Substitutions in a minibinder against a Cyclobacterium receiver domain

The target is a response regulator receiver domain-containing protein from Cyclobacterium.

Target sequence: MEKRIFDLGGKKLLIVDDDPVVRLLLKITLTSWKNTLFEVAADGAAALKRVATTGYDLILMDLQMPVLDGFETARAIRSGQVGISNQNIPIIAISADLSEGAKAKCLHLGIDEFLLKPLDTTTLYGSIQFQLGDRLRPGNLG

Starting binder sequence: SEKEEIRRRSVALIRAAFDEMAGSVRSREELEELRRSVLRLLKEYLGRANPELYRFMRRVFIEQLDKVERDLDRRLQ

Here is the predicted structure of the unmutated complex.
């Protein structure tokens, strides 16, 4: 049995989800990870305000939210509405329901990965690690 | 210790979240649906990945749900 170490090397995530229970469980999950920073937003409009003022390395974003949904939020980020420096932040979409239409929209908007709720923590870490790429492997040159 | 710090921070998060949610529960049916949903999601998020933390957090969640129930009972008198 292999012990897993979840460590994001000091990276900062933004969690965007309108469900306070899901936000709580993601906060708890990420709090148990090493060197992992995160903040939360309850809808897309709040998320855009945070992105405009804070550097995030990756966004975990629910697709179906009130006020401004996840597709609209992704479009705003990718279009440069909240800064050209933020256009390419990796976005992992999360959803309770999966439809082929939703997958096609994610691809069209440049959303980097799509995960189905409820999230398996190991899958979540692997997806985050993949999207962050070489940023998670700073110590190999030792 | 790092485990104790993680647990302490997690308890604070849980308490704050349930304090916020408690006023939104308007009936016993809503409470029982919240209870089932929260405990199911907790198991799915942590149960395999961190079983020790899961067992600890489950006790905290149950304690918080019981507090929500007592608050609901006072409001419904």
């Amino acid at each position: 049995m292999e012990k897993r170490i979840f460590d994001l090397g000091g990276k900062k995530l933004l969690i965007v989800d309108d469900d306070p229970v899901v936000r709580l469980l993601l906060k708890i999950t990420l709090t148990s990870w090493k060197n992992t920073l995160f903040e939360v937003a309850a809808d897309g409009a709040a998320a855009l305000k945070r992105v405009a003022t804070t550097g995030y390395d990756l966004i975990l974003m629910d697709l179906q939210m009130p006020v401004l949904d996840g597709f609209e939020t992704a479009r705003a980020i990718r279009s440069g509405q909240v800064g050209i420096s933020n256009q390419n932040i990796p976005i992992i979409a999360i959803s309770a329901d999966l439809s082929e239409g939703a997958k096609a929209k994610c691809l069209h908007l440049g959303i980097d990965e799509f995960l189905l709720k409820p999230l398996d923590t190991t899958t979540l870490y692997g997806s985050i690690q993949f999207q962050l790429g070489d940023r998670l492997r700073p110590g190999n040159l030792g | 210790s790092e485990k104790e710090e993680i647990r302490r921070r997690s308890v604070a998060l849980i308490r704050a979240a349930f304090d916020e949610m408690a006023g939104s529960v308007r009936s016993r049916e809503e409470l029982e649906e919240l209870r089932r949903s929260v405990l199911r999601l907790l198991k799915e998020y942590l149960g395999r990945a961190n079983p020790e933390l899961y067992r600890f957090m489950r006790r905290v969640f149950i304690e918080q749900l019981d507090k929500v129930e007592r608050d609901l009972d006072r409001r419904l008198q």

All structures and effects on binding described here are computed predictions, not measurements.

(1) Arg9Asp seems, by prediction, to diminish affinity. Arg9, in helix 1 of the binder, rests against target Thr31, whereas the mutant cannot be placed reliably on the target. Aspartate is shorter and opposite in charge, and either difference could be responsible. The starting design is retained.

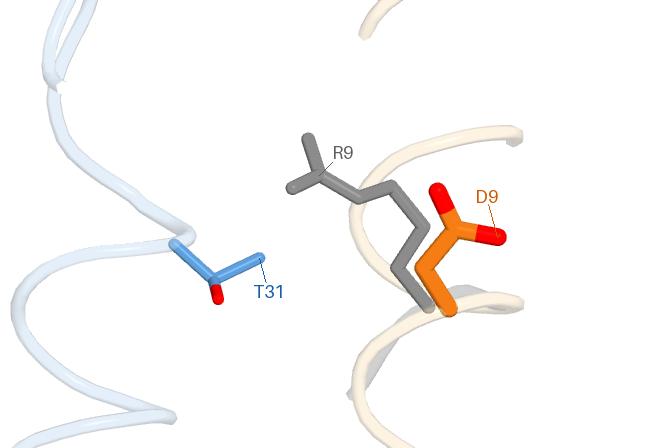
Arg9Asp near target Thr31, with the mutant laid onto the earlier pose, the old side chain in gray, the new one in orange and the target residue in blue. Each close-up shows one of several predicted models, with close polar atoms joined by dashes; some don't hold up in repeat predictions, and the text doesn't count them.

(2) Within the binder, the Ile14Thr/Val38Phe change greatly increases predicted affinity for the target. In helix 1, Ile14 packs against target Ile28, while the smaller threonine only grazes Ile28 and Leu24. In helix 2, phenylalanine keeps the contact that valine makes with target Val21 and also reaches Leu24. Relief of crowding at one position or wider hydrophobic coverage at the other could explain the gain, and this mutant does not separate them. Both substitutions are carried forward.

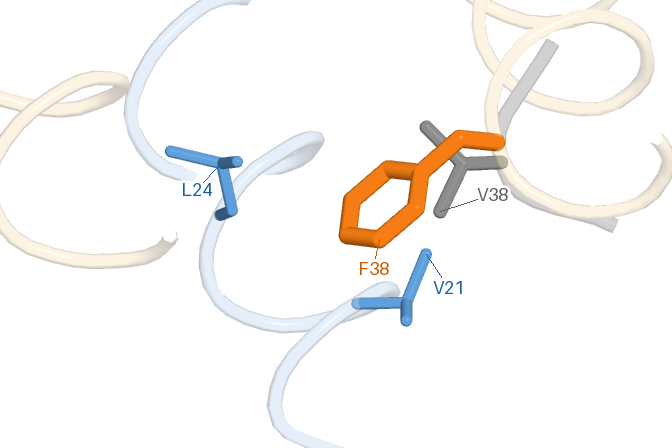
Val38Phe beside target Val21 and Leu24.

(3) For Leu13Tyr, the computed effect on binding is favorable. Leucine at this helix 1 position lies against target Lys27. Tyrosine preserves that contact and adds the target's Phe38, and the neighboring binder Thr14 now settles against target Leu24. An aromatic ring plausibly suits the site because it can span the lysine's methylene groups and a second ring. This becomes the best design so far.

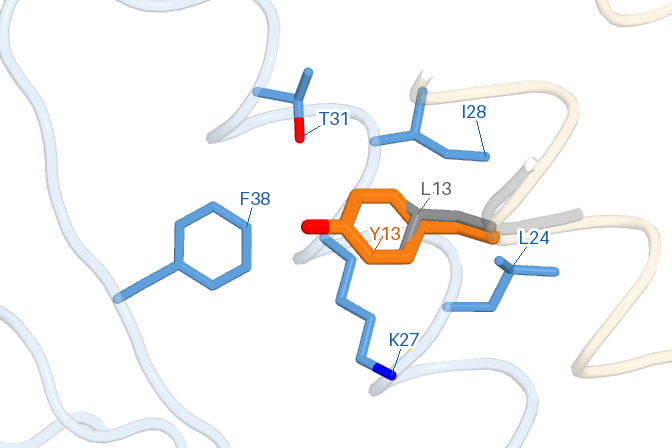
Leu13Tyr among target Leu24, Lys27, Ile28, Thr31 and Phe38.

(4) Tyr45Ile appears to diminish modelled affinity sharply. From helix 2, Tyr45 joins two parts of the target surface, the helical Leu25 and Leu26 and the loop residues Pro118 and Leu119. Isoleucine retains a backbone hydrogen bond to target Thr121 but gives up this packing. Hydrophobic character is apparently insufficient without the reach of the ring, and Tyr45 stays.

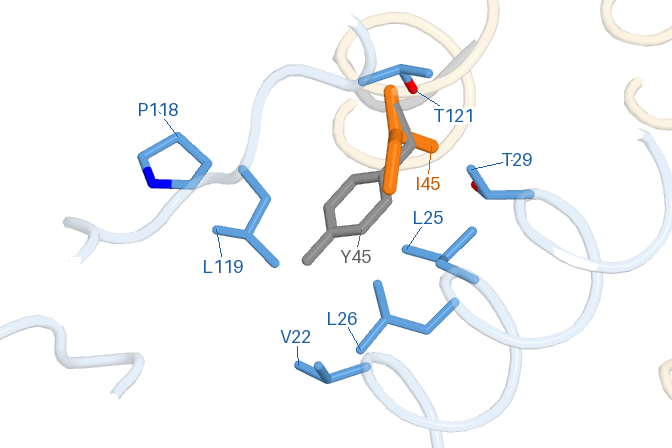
Tyr45Ile with surrounding target residues, including Leu25, Leu26, Pro118, Leu119 and Thr121.

(5) The Ser10Leu/Phe61Tyr change greatly decreases the binder's expected affinity. Ser10 in helix 1 contacts target Ile28, and Phe61 in helix 3 covers target Leu24, Leu25 and Ile28. The mutant has no dependable bound arrangement and is set aside. Leucine may be too bulky for the space, or the tyrosine hydroxyl may be buried without a partner, but neither substitution can be singled out.

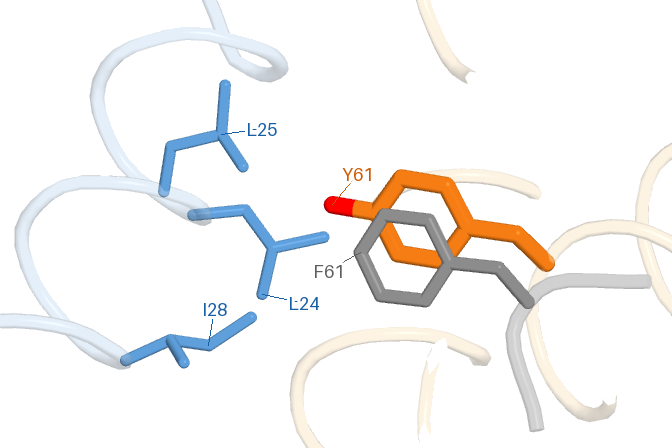
Phe61Tyr beside target Leu24, Leu25 and Ile28.

(6) The predicted effect of Leu46Ser/Leu53Ser on binding is strongly unfavorable. Leu46 in helix 2 sits against target Ile28, and Leu53 in helix 3 brushes target Ile28 and Ser32. With serine at both positions, the binder's placement becomes uncertain. Exchanging leucines for small polar residues may remove cover from Ile28 and could also loosen the binder's own helical packing. Both leucines are kept.

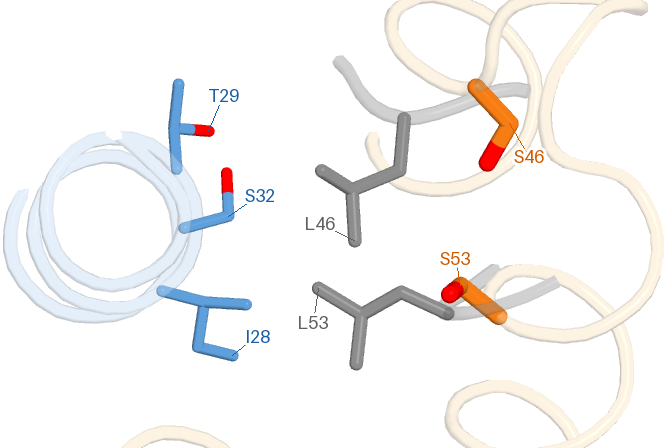
Leu46Ser/Leu53Ser laid onto the earlier pose, near target Ile28, Thr29 and Ser32.

(7) Tyr13Arg is predicted to diminish affinity severely. Tyrosine's packing with target Lys27 and Phe38 gives way to a complex too uncertain to assign contacts. Arginine is long, but it lacks the aromatic ring and would bring a positive charge close to the lysine, a likely source of repulsion. The substitution is dropped.

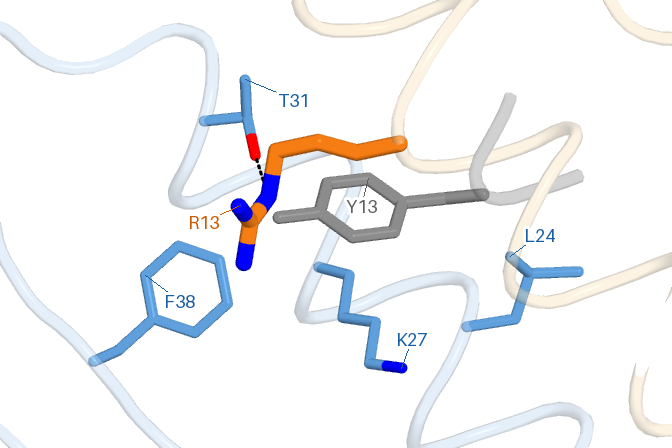
Tyr13Arg with target Leu24, Lys27, Thr31 and Phe38.

(8) Within the binder, the Tyr13Ile change decreases computed affinity. Isoleucine still meets target Lys27 and picks up Thr31, but it no longer reaches target Phe38. Leucine also lacks that contact and also ranks below tyrosine, which suggests that the aromatic contact matters. Tyr13 remains.

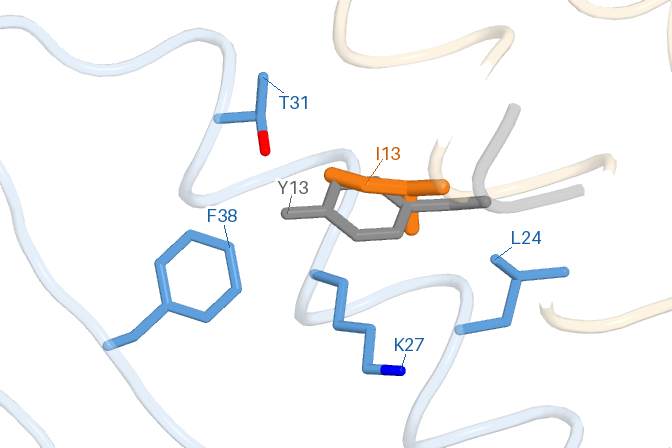
Tyr13Ile with target Leu24, Lys27, Thr31 and Phe38.

(9) For the binder substitution Phe38Ser, the modelled effect on binding is favorable. In the best design so far, the phenylalanine packs only against target Val21, and serine maintains that contact. Elsewhere, binder Phe18 gains packing with target Leu24, as do binder Met21 and Leu41 with target Val21. The smaller residue may let its neighbors approach more closely, so the ring was probably not the source of the gain in mutant 2. Ser38 is carried forward with Tyr13 and Thr14.

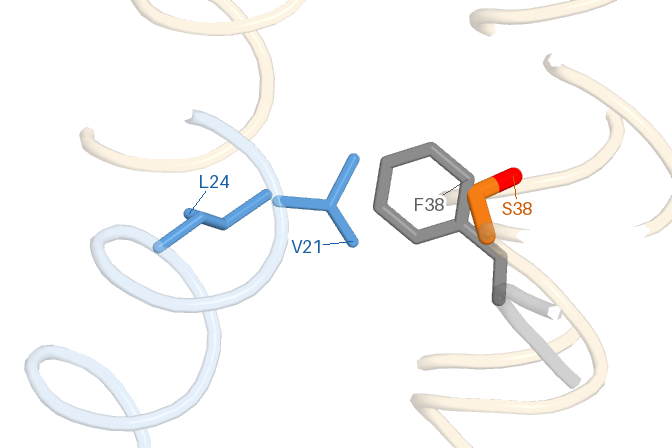
Binder Phe38Ser beside target Val21 and Leu24.

(10) Ser38Ala/Glu44Tyr seems to leave predicted affinity intact. Both positions lie in helix 2. Alanine only skims target Val21, while tyrosine extends the contact of Glu44 with target Pro118 to include Leu119. A small loss and a small gain may cancel, or both substitutions may be nearly neutral. Neither is adopted.

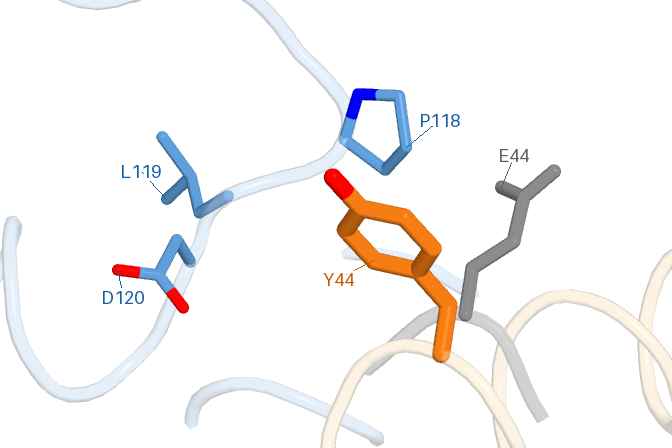
Glu44Tyr beside target Pro118, Leu119 and Asp120.

(11) The Arg48His change does not appreciably alter the binder's computed affinity. Arg48 in helix 2 forms a salt bridge with Asp120 in a target loop, whereas histidine makes no persistent contact with the target. The bridge apparently contributes little, as is common when water competes for both charges. The best design so far keeps Arg48.

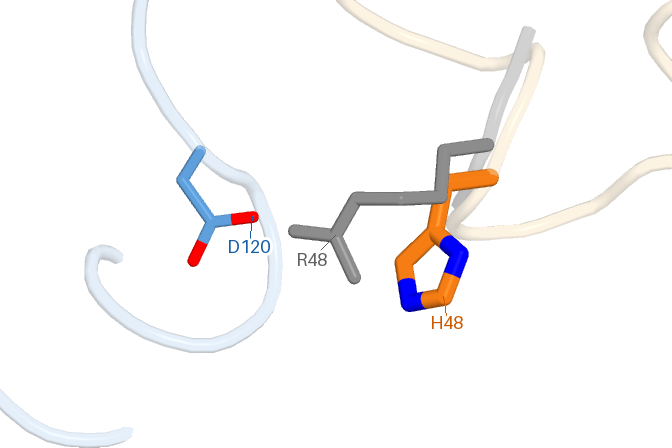
Arg48His near target Asp120.

(12) The expected effect of Glu2Arg on binding is essentially null. At the start of helix 1, binder Glu2 makes only glancing contact with target Lys34. Arginine lies against that lysine and forms a hydrogen bond to the backbone of target Trp33. The added contacts bring no evident benefit, perhaps because ordering a flexible side chain at the rim costs as much as it returns. Glu2 is retained.

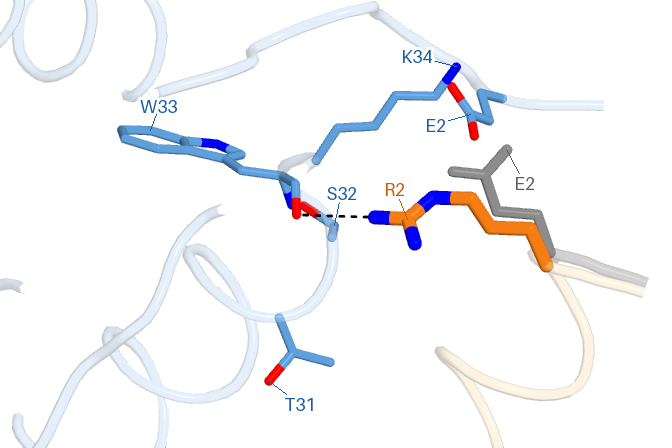
Binder Glu2Arg with nearby target residues, including Thr31, Ser32, Trp33 and Lys34.

(13) Met57Trp appears in the model to diminish affinity greatly. Met57 in helix 3 just reaches target Ile28, and tryptophan packs against it more fully. However, binder Leu46 and Phe61 both lose their packing with Ile28, and binder Leu42 loses target Leu25. The large indole probably acts as a wedge, making its own contact at the expense of its neighbors. The mutant is not kept.

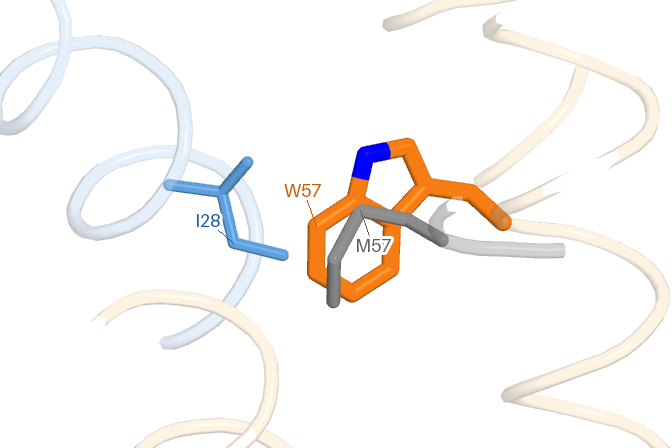
Met57Trp beside target Ile28.

(14) Within the binder, the Tyr13Ile/Phe61Ile change decreases predicted affinity. Ile13 holds target Lys27 but not Phe38, and Ile61 sustains none of the phenylalanine's contacts with target Leu24, Leu25 and Ile28. Binder Ser38 and Leu46 also lose their packing with target Val21 and Ile28, respectively. Since Tyr13Ile is unfavorable by itself, the share due to Phe61Ile is unclear despite the lost contacts. Both aromatic residues stay.

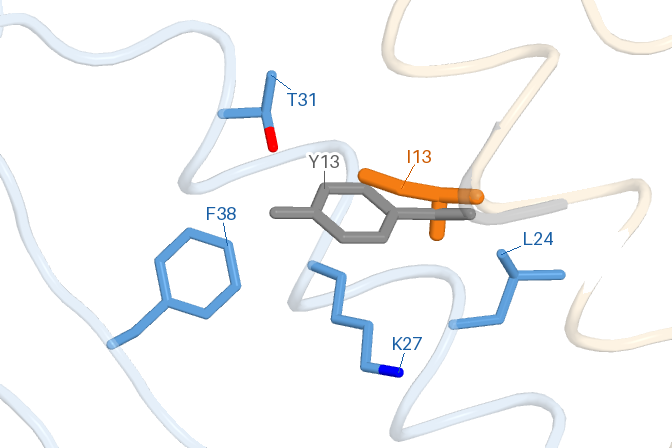
The Tyr13Ile substitution of the double mutant, with target Leu24, Lys27, Thr31 and Phe38.

(15) For Thr14Ile, the computed effect on binding is unfavorable. Threonine contacts target Leu24, and isoleucine adds Ile28, but binder Leu46 loses target Ile28 and binder Phe61 loses both Leu25 and Ile28. The larger side chain seems to hold helices 2 and 3 away from the hydrophobic surface. This reversion isolates position 14 and supports a role for threonine in the gain of mutant 2. Thr14 is kept.

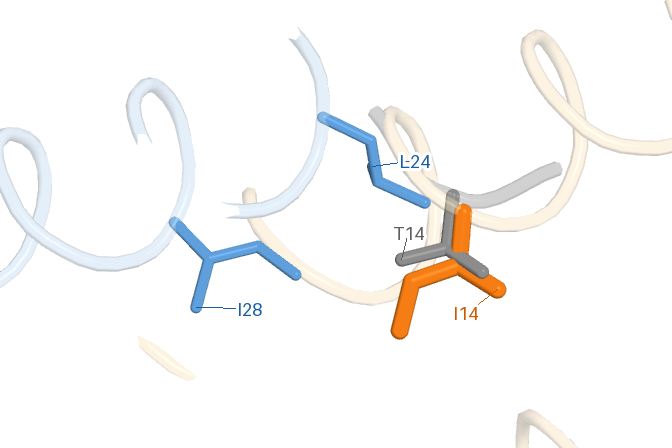
Thr14Ile beside target Leu24 and Ile28.

(16) Tyr13Val is expected to diminish affinity sharply. Valine contacts target Leu24 but reaches neither Lys27 nor Phe38. The loss is greater than with isoleucine, which still meets Lys27, so reach appears to matter among the uncharged residues tried here. The best design so far is unchanged.

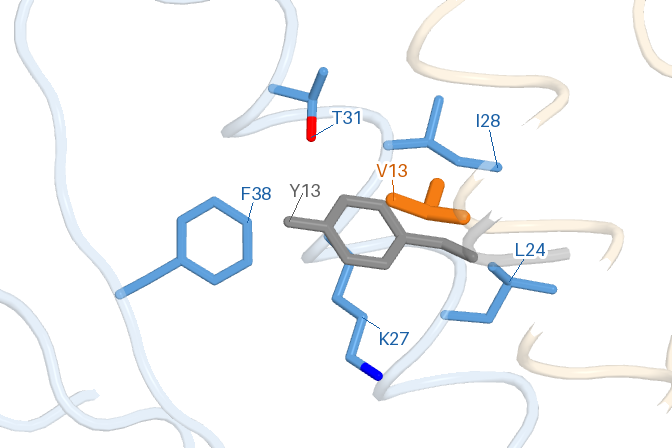
Tyr13Val among target Leu24, Lys27, Ile28, Thr31 and Phe38.

(17) The Glu2Lys/Met21Gln change greatly decreases the binder's modelled affinity. In helix 1, Glu2 grazes target Lys34 and Met21 covers target Pro20 and Val21, but neither replacement keeps a stable contact. The binder shifts on the target, and its Phe18, Leu46 and Phe61 lose their packing with target Leu24, Ile28 and Leu25, respectively. Because position 2 tolerates a positive charge in mutant 12, the polar glutamine facing a nonpolar patch is the likelier cause, although it is not tested alone. The mutant is set aside.

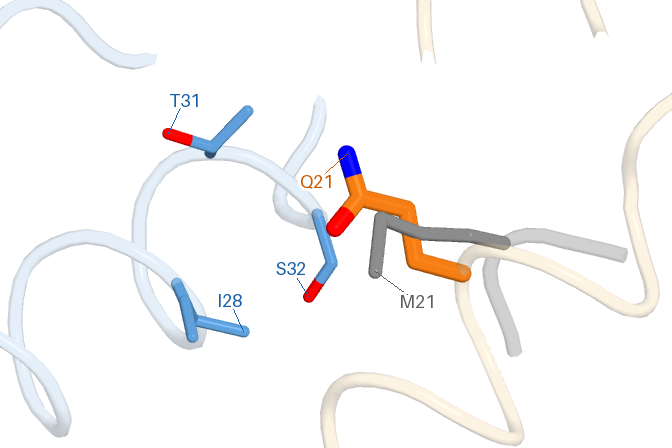
Met21Gln, with the earlier binder laid onto the new pose and target Ile28, Thr31 and Ser32 drawn.

The best design overall is mutant 9, which differs from the start by Leu13Tyr/Ile14Thr/Val38Ser. It ranks far above the starting design in predicted binding, and its interface is modelled with confidence.

Final binder sequence: SEKEEIRRRSVAYTRAAFDEMAGSVRSREELEELRRSSLRLLKEYLGRANPELYRFMRRVFIEQLDKVERDLDRRLQ

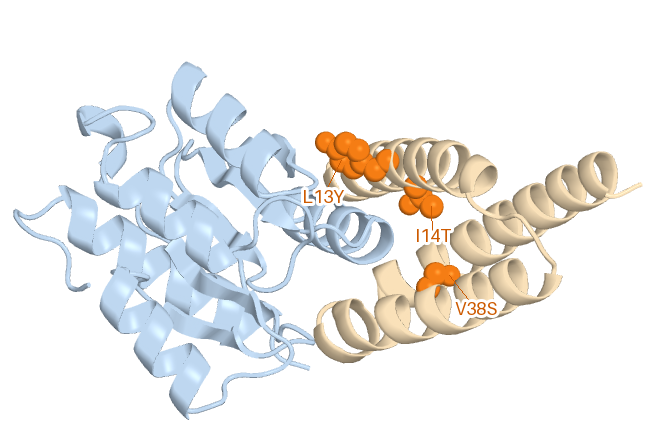
The final complex, with the target in pale blue, the binder in pale orange and the side chains that differ from the start as orange spheres.

The predictions favor a binder that closely covers the target's hydrophobic helical surface at Pro20, Val21, Leu24, Leu25 and Ile28, supported by two tyrosines. Binder Tyr13 spans target Lys27 and Phe38, and is preferred to leucine, isoleucine, valine and arginine. Binder Tyr45 links target Leu25 and Leu26 to Pro118 and Leu119, which isoleucine fails to do. Nonpolar side chains at binder positions 18, 21, 41, 42, 46 and 61 supply much of the remaining cover. Met21, Leu46 and Phe61 appear worth preserving, though the evidence for each comes from double mutants.

Small side chains are favored at binder positions 14 and 38, where threonine and serine seem to leave room for their neighbors to pack. Polar contacts at the rim count for less, since neither losing the salt bridge at position 48 nor adding a hydrogen bond at position 2 appreciably changes predicted binding. The predictions weigh against added bulk at positions 14 and 57 near target Ile28, against removing either tyrosine ring and, less certainly, against polar replacements for Met21, Leu46, Leu53 and Phe61.